# Fitting a minibinder around a phenylalanine on a DUF3806 protein

A phenylalanine sat on one of the target's helices, with hydrophobic side chains from the binder's strands and helix gathered around its ring. The target was a DUF3806 domain-containing protein from Neorhodopirellula pilleata, and its partner was a 63-residue minibinder. All structures here were predicted, and all changes in binding were computed from them rather than measured.

Target sequence: MFAFLLSLVGCAPSNKAGGSIEDSIRQLTSEDESYLNTKRAVFTRDSPDDVRARFKNALLGKGNMSLADDLEAIGVVFGDLIANDSPMTWVTVEFEGERMFAMTYPKTSVVLFPIAMIDKRARKGEVIDLPTLVSDTIATVERSIQNPEYQR

Starting binder: MKRVLQLLFYGQPKSMVEEIKEFLEELKEEFPNVISAKISPVAAKRGTIYFIQVVVEDDDDEQ

The two are predicted to dock like this:
């Protein structure tokens, strides 16, 4: 669960007093990979009839319909799309004694928290345009890494 | 007032995608207050990701 990092700061985490977050980067374990796969599986369950029912119920009942009920699962897909379109990869980092899923750009100090980025937007009631958010995030990171302070 | 209804799914066969496209057209015919309905593919390592977005304009007097 990653809500505490972004709820408190509201920015992309980069550096905090004390230790540097990028010093705690670890490659995913097989258990980490398995956990991410359980979240990806959320999006493989719907049949065409399920889709029809969900949209019709929302239209008739005037309810909302977000990308998924599981916000963490949306965050995992967001990170997967970032990894698909950039050199960034999934890792874990430690923040205040807690191991968290994150993404890093190789040979830089950039650390992103895609799960928390989605959670923050969803809690604010924002409609998430996921493809646009992916391209904007990658563009921001690639612009930022031109600054020597992000080089490792 | 506008509502945005969204769905995302992974790696589905082309036949399901065609069924969904047909359904979105039927939705626009059945519900005049549907402003737009589309499905957008993104190719990814684990298969194609599909985003469905339906934008609805509700009347203020409806419940």
């Amino acid at each position: 669960m990653f809500a505490f990092l972004l709820s408190l700061v509201g920015c992309a985490p980069s550096n905090k007093a004390g230790g540097s977050i990028e010093d705690s980067i670890r490659q995913l374990t097989s258990e980490d990979e398995s956990y991410l796969n359980t979240k990806r599986a959320v999006f493989t369950r719907d049949s065409p009839d399920d889709v029809r029912a969900r949209f019709k119920n929302a239209l008739l009942g005037k309810g909302n319909m977000s990308l998924a009920d599981d916000l963490e699962a949306i965050g995992v897909v967001f990170g997967d799309l970032i990894a698909n379109d950039s050199p960034m990869t999934w890792v874990t980092v430690e923040f205040e004694g807690e191991r968290m899923f994150a993404m890093t750009y190789p040979k830089t100090s950039v650390v992103l928290f895609p799960i928390a980025m989605i959670d923050k937007r969803a809690r604010k009631g924002e409609v998430i345009d996921l493809p646009t958010l992916v391209s904007d995030t990658i563009a921001t990171v690639e612009r930022s890494i031109q600054n020597p302070e992000y080089q490792r | 007032m506008k509502r945005v209804l969204q769905l995302l799914f992974y790696g589905q066969p082309k036949s399901m995608v065609e069924e969904i496209k047909e359904f979105l057209e039927e939705l626009k015919e059945e519900f005049p207050n549907v402003i737009s309905a589309k499905i957008s593919p993104v190719a990814a390592k684990r298969g194609t990701i599909y985003f469905i977005q339906v934008v609805v304009e509700d009347d203020d007097d409806e419940q």

That phenylalanine was the target's F55. The binder's first strand ran past it toward target F43, its helix lay along the target from P48 to L59, and its third strand reached target L81 and L130. Each round mutated the parent, meaning the best binder so far.

## Round 1: R3H

With R3H present, the binder's predicted hold on the target loosened sharply. On the first strand, R3 had hydrogen-bonded to the backbone of target A58 and G63 and rested against K62. Histidine made no lasting contact, probably for lack of reach, and binder Q6 lost its hydrogen bonds too.

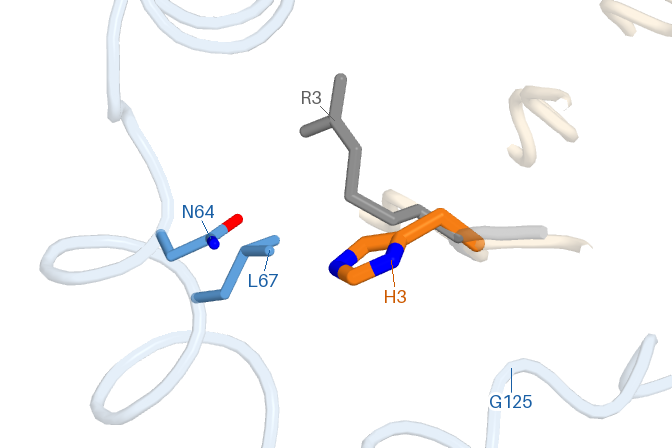
R3H near target N64, L67 and G125, with the old side chain gray, the new one orange and target residues blue. Dashes in these pictures mark polar contacts in a single prediction; some don't hold up in repeat predictions, and the text doesn't count them.

## Round 2: L8Y, F9Y and F51W

For L8Y, F9Y and F51W together, computed binding went far down. On the first strand, position 8 left target F43, L67 and V77 for L130, while Y9 gained contact with F43, D46 and V51. On the third strand, position 51 traded target L81, L130 and P131 for D129. The larger rings may have fitted those hydrophobic patches poorly, though no mutation was isolated.

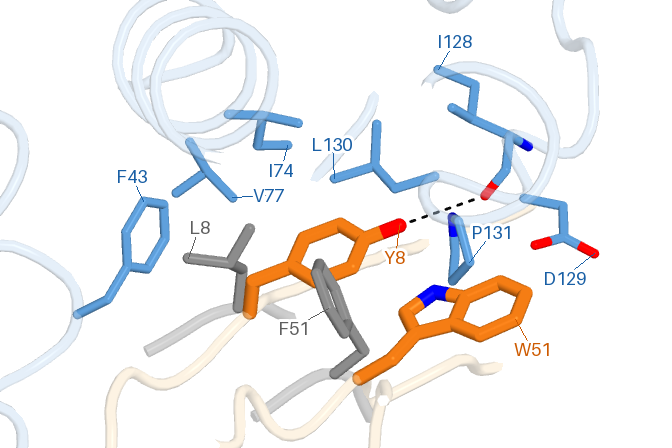
L8Y and F51W with target F43, V77, D129 and L130.

## Round 3: F23W

Predicted affinity after F23W turned out lower. In the binder's helix, F23 had lain against target R52, F55 and K56. Tryptophan kept R52 and F55 but let go of K56, and binder E19 lost its salt bridge to R52. The bulkier ring plausibly disturbed that neighboring charge pair.

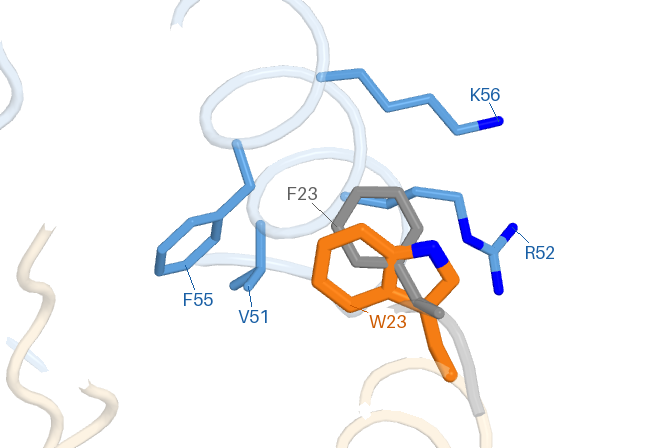
F23W beside target V51, R52, F55 and K56.

## Round 4: Q6S, L7Y and Y10L

Modelling placed Q6S, L7Y and Y10L far below the parent. On the first strand, Q6 had hydrogen-bonded to target M65 and I128, L7 had nestled against V51, F55 and M65, and Y10 had hydrogen-bonded to F43 and D80. The variant had no reliable placement on the target, so its contacts could not show which change mattered.

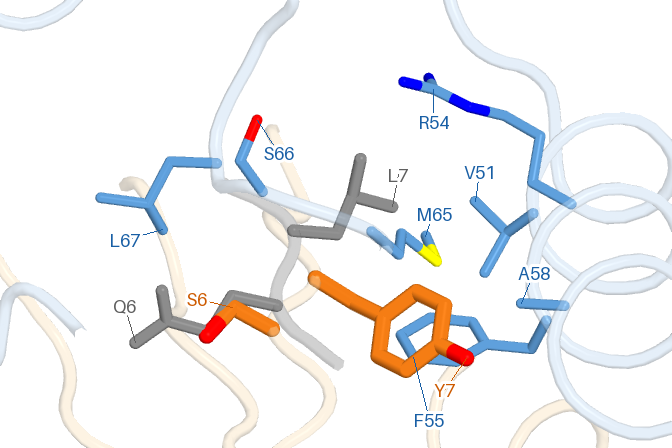
L7Y and Q6S overlaid on the parent's pose, near target V51, F55, M65 and L67.

## Round 5: Q6F, F9V and I20L

Following Q6F, F9V and I20L, predicted binding was greatly reduced. The first strand lost the polar side chain of Q6 and the ring of F9, which had only grazed target F43. In the helix, I20 had touched target P48 and V51. No trustworthy complex emerged, leaving the cause open.

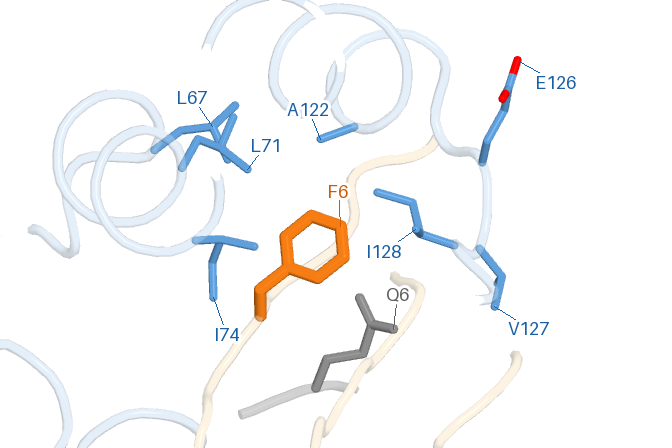
Q6F among target L67, L71, I74, A122 and I128.

## Round 6: L5R

Introducing L5R lowered the binder's expected affinity steeply. This first-strand leucine had sat among target F55, A58, L59, N64 and M65, and with arginine there the binder could not be positioned with confidence. Burying a charge on that largely hydrophobic surface was probably too costly.

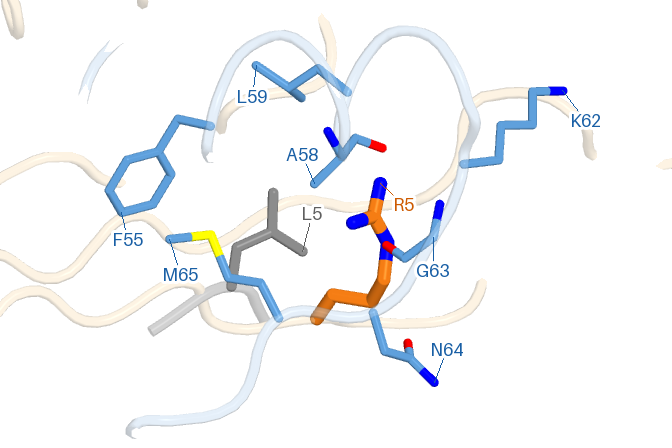
L5R overlaid on the parent's pose, with target F55, A58, L59 and M65.

## Round 7: Q6M, F9M and Q12K

With Q6M, F9M and Q12K in place, the modelled hold tightened, and this variant became the parent. Where Q6 had made hydrogen bonds, M6 settled among target L71, I74, A122 and I128, a natural setting for a flexible, nonpolar side chain. M9 met target V51, and K12, in a loop, hydrogen-bonded to the backbone of target D46. Both replaced residues that had made only glancing contact.

The binder also shifted. Its V4 gained a backbone hydrogen bond with target A122 and contact with G125 and E126, while its R3 released target A58, K62 and G63. The gain belonged to the mutations as a set, and all were carried forward.

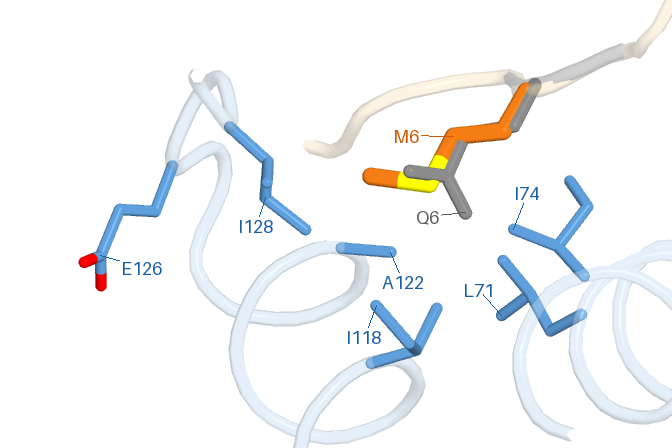
Q6M in the new pose with the old binder overlaid, among target L71, I74, A122 and I128.

## Round 8: L7Y, E30R and Q53M

With L7Y, E30R and Q53M, predicted binding dropped a long way. In the new parent, L7 had touched target F43, V51, R54 and F55, helix residue E30 had paired with target K56, and third-strand Q53 had hydrogen-bonded to target I128. Crowding, charge repulsion and a lost hydrogen bond were all plausible, but there was no dependable pose to distinguish them.

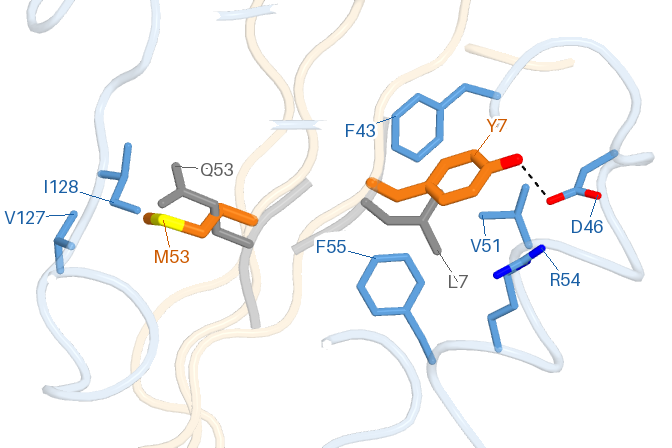
L7Y and Q53M with target F43, F55, V127 and I128.

## Round 9: R3K

Computed affinity following R3K came out lower. Since the shift, R3 had only brushed target L67, A122, R123 and G125. Lysine kept the positive charge and similarly skimmed target N64, A122 and G125. These faint contacts did not explain the loss.

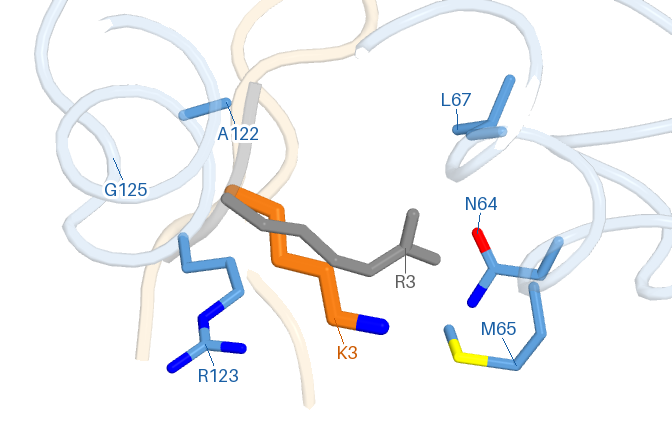
R3K near target N64, L67, A122 and G125.

## Round 10: L8R, K12E and V54A

The prediction for L8R, K12E and V54A fell far below the parent. L8 had lain against target F43, I74 and V77, K12 had bonded to target D46, and third-strand V54 had touched F55. The variant found no convincing placement. A charge in a hydrophobic patch, an acid beside an aspartate or a smaller side chain at F55 could each have contributed.

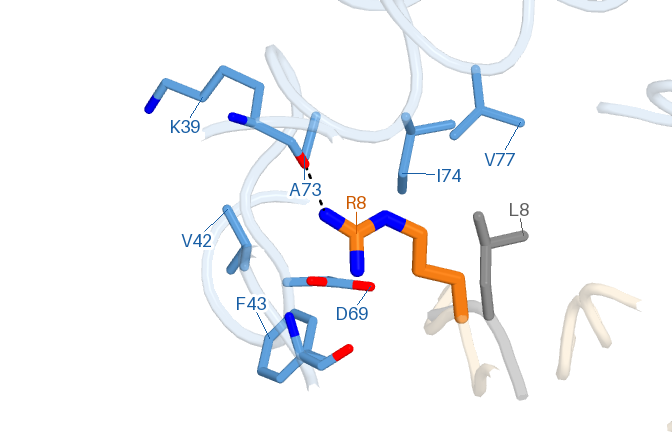
L8R with target F43, A73, I74 and V77.

## Round 11: L8F, F31I and V42L

After L8F, F31I and V42L, modelled binding was much weaker. F8 kept leucine's partners and added target L130, and second-strand L42 retained target L81, L130 and P131. However, loop residue F31 had covered target L59 and L60, whereas isoleucine scarcely reached L59. Binder V4 also lost its bond to target A122, and M6 lost target L71. Contacts gained elsewhere apparently did not compensate.

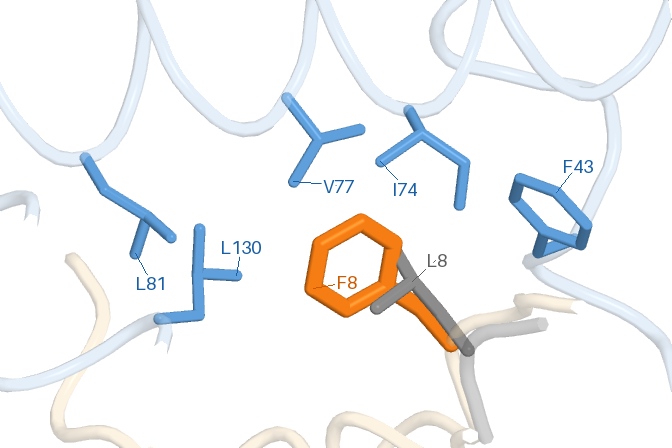
L8F among target F43, I74, V77 and L130.

## Round 12: Q53M

Introducing Q53M alone cut predicted affinity sharply. Methionine still lay against target V127 and I128, but it lacked the amide that had hydrogen-bonded to the I128 backbone. Binder V4 lost its bond with target A122, and M6 slipped off that same residue, suggesting that glutamine helped anchor this edge of the interface. This mutation could also account for much of the loss in round 8.

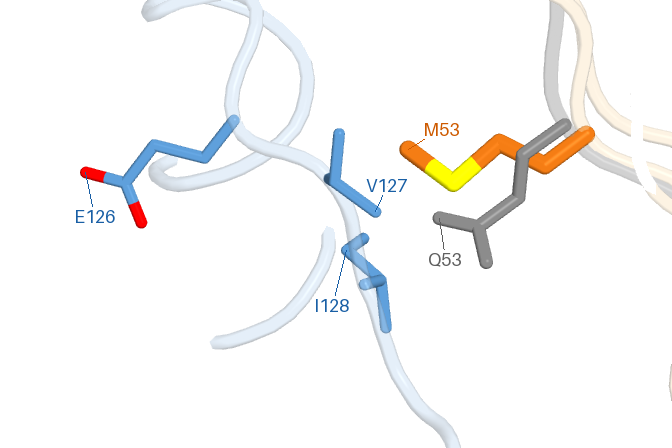
Q53M beside target E126, V127 and I128.

## Round 13: L27H, E30D and V54A

Once L27H, E30D and V54A were present, the expected hold loosened. In the helix, L27 had touched target F55, K56 and L59, and E30 had formed a salt bridge with K56. Neither replacement kept a stable contact, perhaps because histidine was too polar and aspartate too short. A54 still reached target F55, so the helix changes looked the likelier cause.

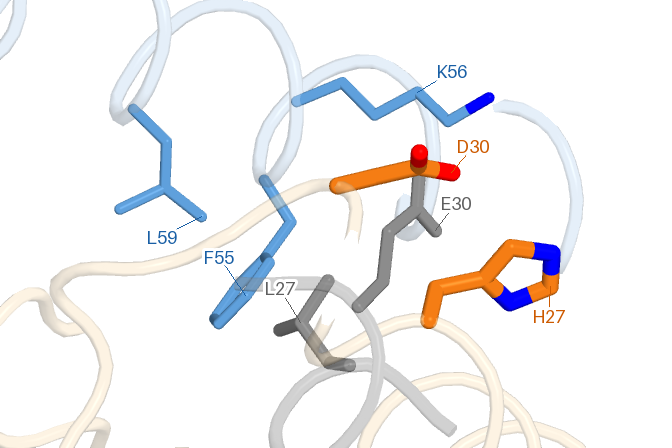
L27H and E30D with target F55, K56 and L59.

## Round 14: L8P, F23W and A43S

The calculation put L8P, F23W and A43S far beneath the parent. P8 kept leucine's target partners, although proline generally suits strands poorly. W23 moved from target F55 and K56 toward P48 and V51, and second-strand position 43 stayed at the fringe. Binder V4 again lost its bond to target A122. F23W had already fared worse alone, and backbone strain may have added to the cost.

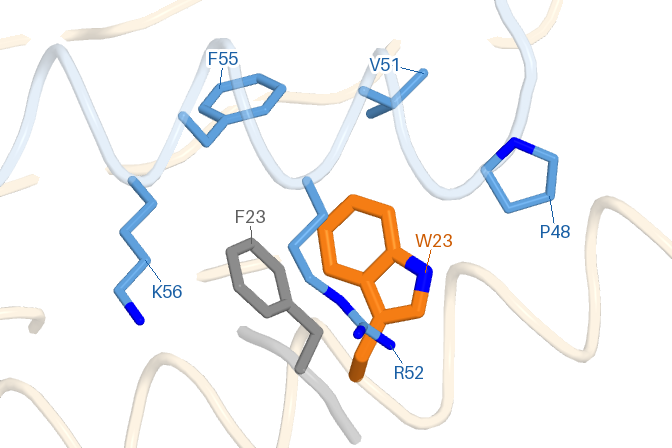
F23W with target P48, V51, R52, F55 and K56.

## Round 15: E19Q

Following E19Q, predicted binding was reduced. This helix glutamate had formed a salt bridge with target R52, while glutamine only grazed R52 and P48. Because the side chains are nearly the same size, the missing charge was the likely reason.

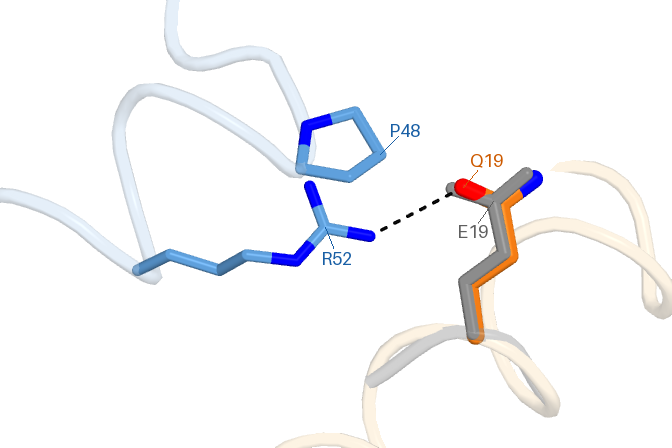
E19Q beside target P48 and R52.

## Round 16: M6K

Putting M6K into the binder greatly lowered its computed affinity. Lysine left the pocket formed by target L71, I74, A122 and I128 and made only light contacts nearby. Binder V4 lost its bond to A122, and R3 returned to target A58 and G63, as in the starting design. The pocket seemed to reject a charge, and filling it may have supported the shifted pose.

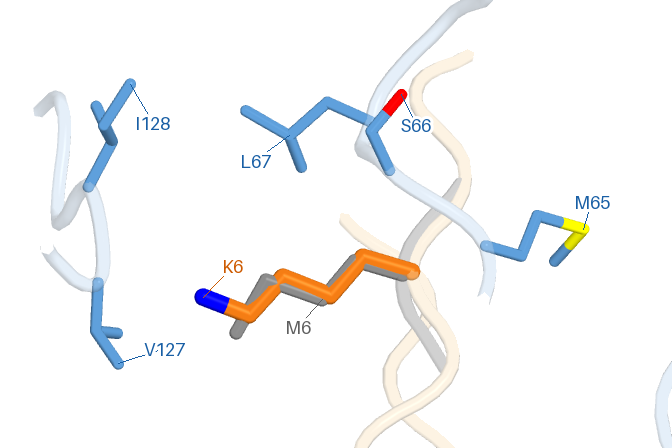
M6K with the old binder overlaid, near target M65, L67, V127 and I128.

## Round 17: L7A

With L7A present, the predicted hold tightened, and the mutation was kept. On the first strand, leucine had pressed against target F43, V51, R54 and F55, whereas alanine touched just F43 and F55. The contacts alone did not explain the gain, though a smaller side chain may have let the strand sit more comfortably.

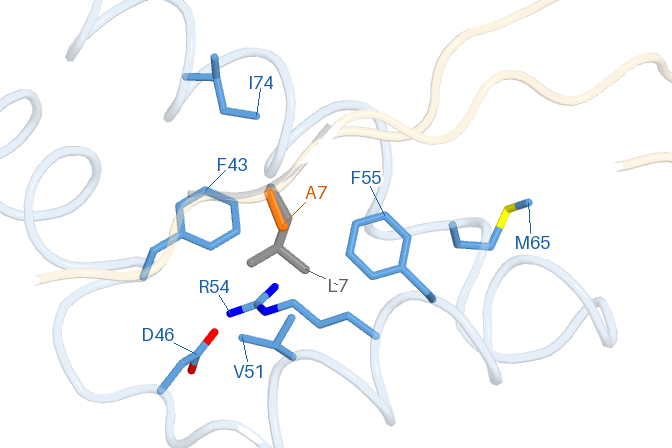
L7A among target F43, V51, R54 and F55.

## The resulting design

The best design came from round 17 and carried Q6M, L7A, F9M and Q12K. Its predicted binding was far better than the starting binder's, and its interface was modelled with confidence.

Final binder: MKRVLMALMYGKPKSMVEEIKEFLEELKEEFPNVISAKISPVAAKRGTIYFIQVVVEDDDDEQ

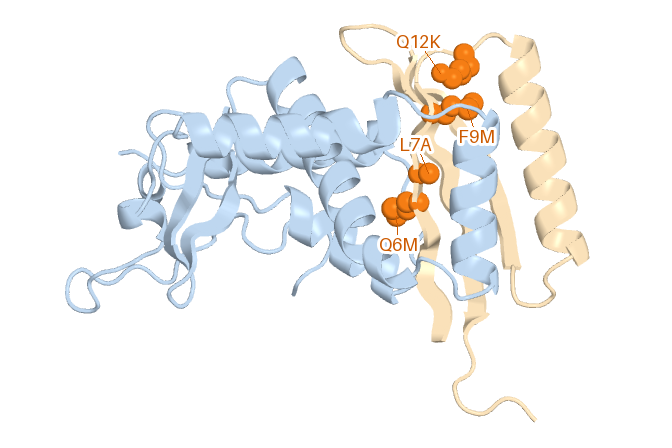
The final complex, with the target pale blue, the binder pale orange and side chains that differ from the start as orange spheres.

## What this target wants from a binder

The predictions favored a first strand with nonpolar side chains sized to their sites: L5 against target F55 and L59, M6 in the pocket by target L71 and I74, a small A7 against target F43 and F55, and L8 against target I74 and V77. Binder M9 and K12 added contacts at target V51 and D46, though their separate worth was never established. Binder F23, L27 and F31 covered the target helix from R52 to L60, with phenylalanine preferred over tryptophan at position 23.

Around that core, the predictions favored specific polar partners. Binder Q53 bonded to the backbone of target I128, and binder E19 and E30 paired with target R52 and K56. The backbones of binder K2 and V4 bonded to target G125 and A122. Arginine outperformed both histidine and lysine at binder position 3.

They argued against positive charges at binder positions 5 and 6, and against removing the amide of Q53 or the charge of E19. Tyrosine at position 7 and every replacement of L8 also appeared only in much poorer variants, but always alongside other mutations, so those cautions are less certain.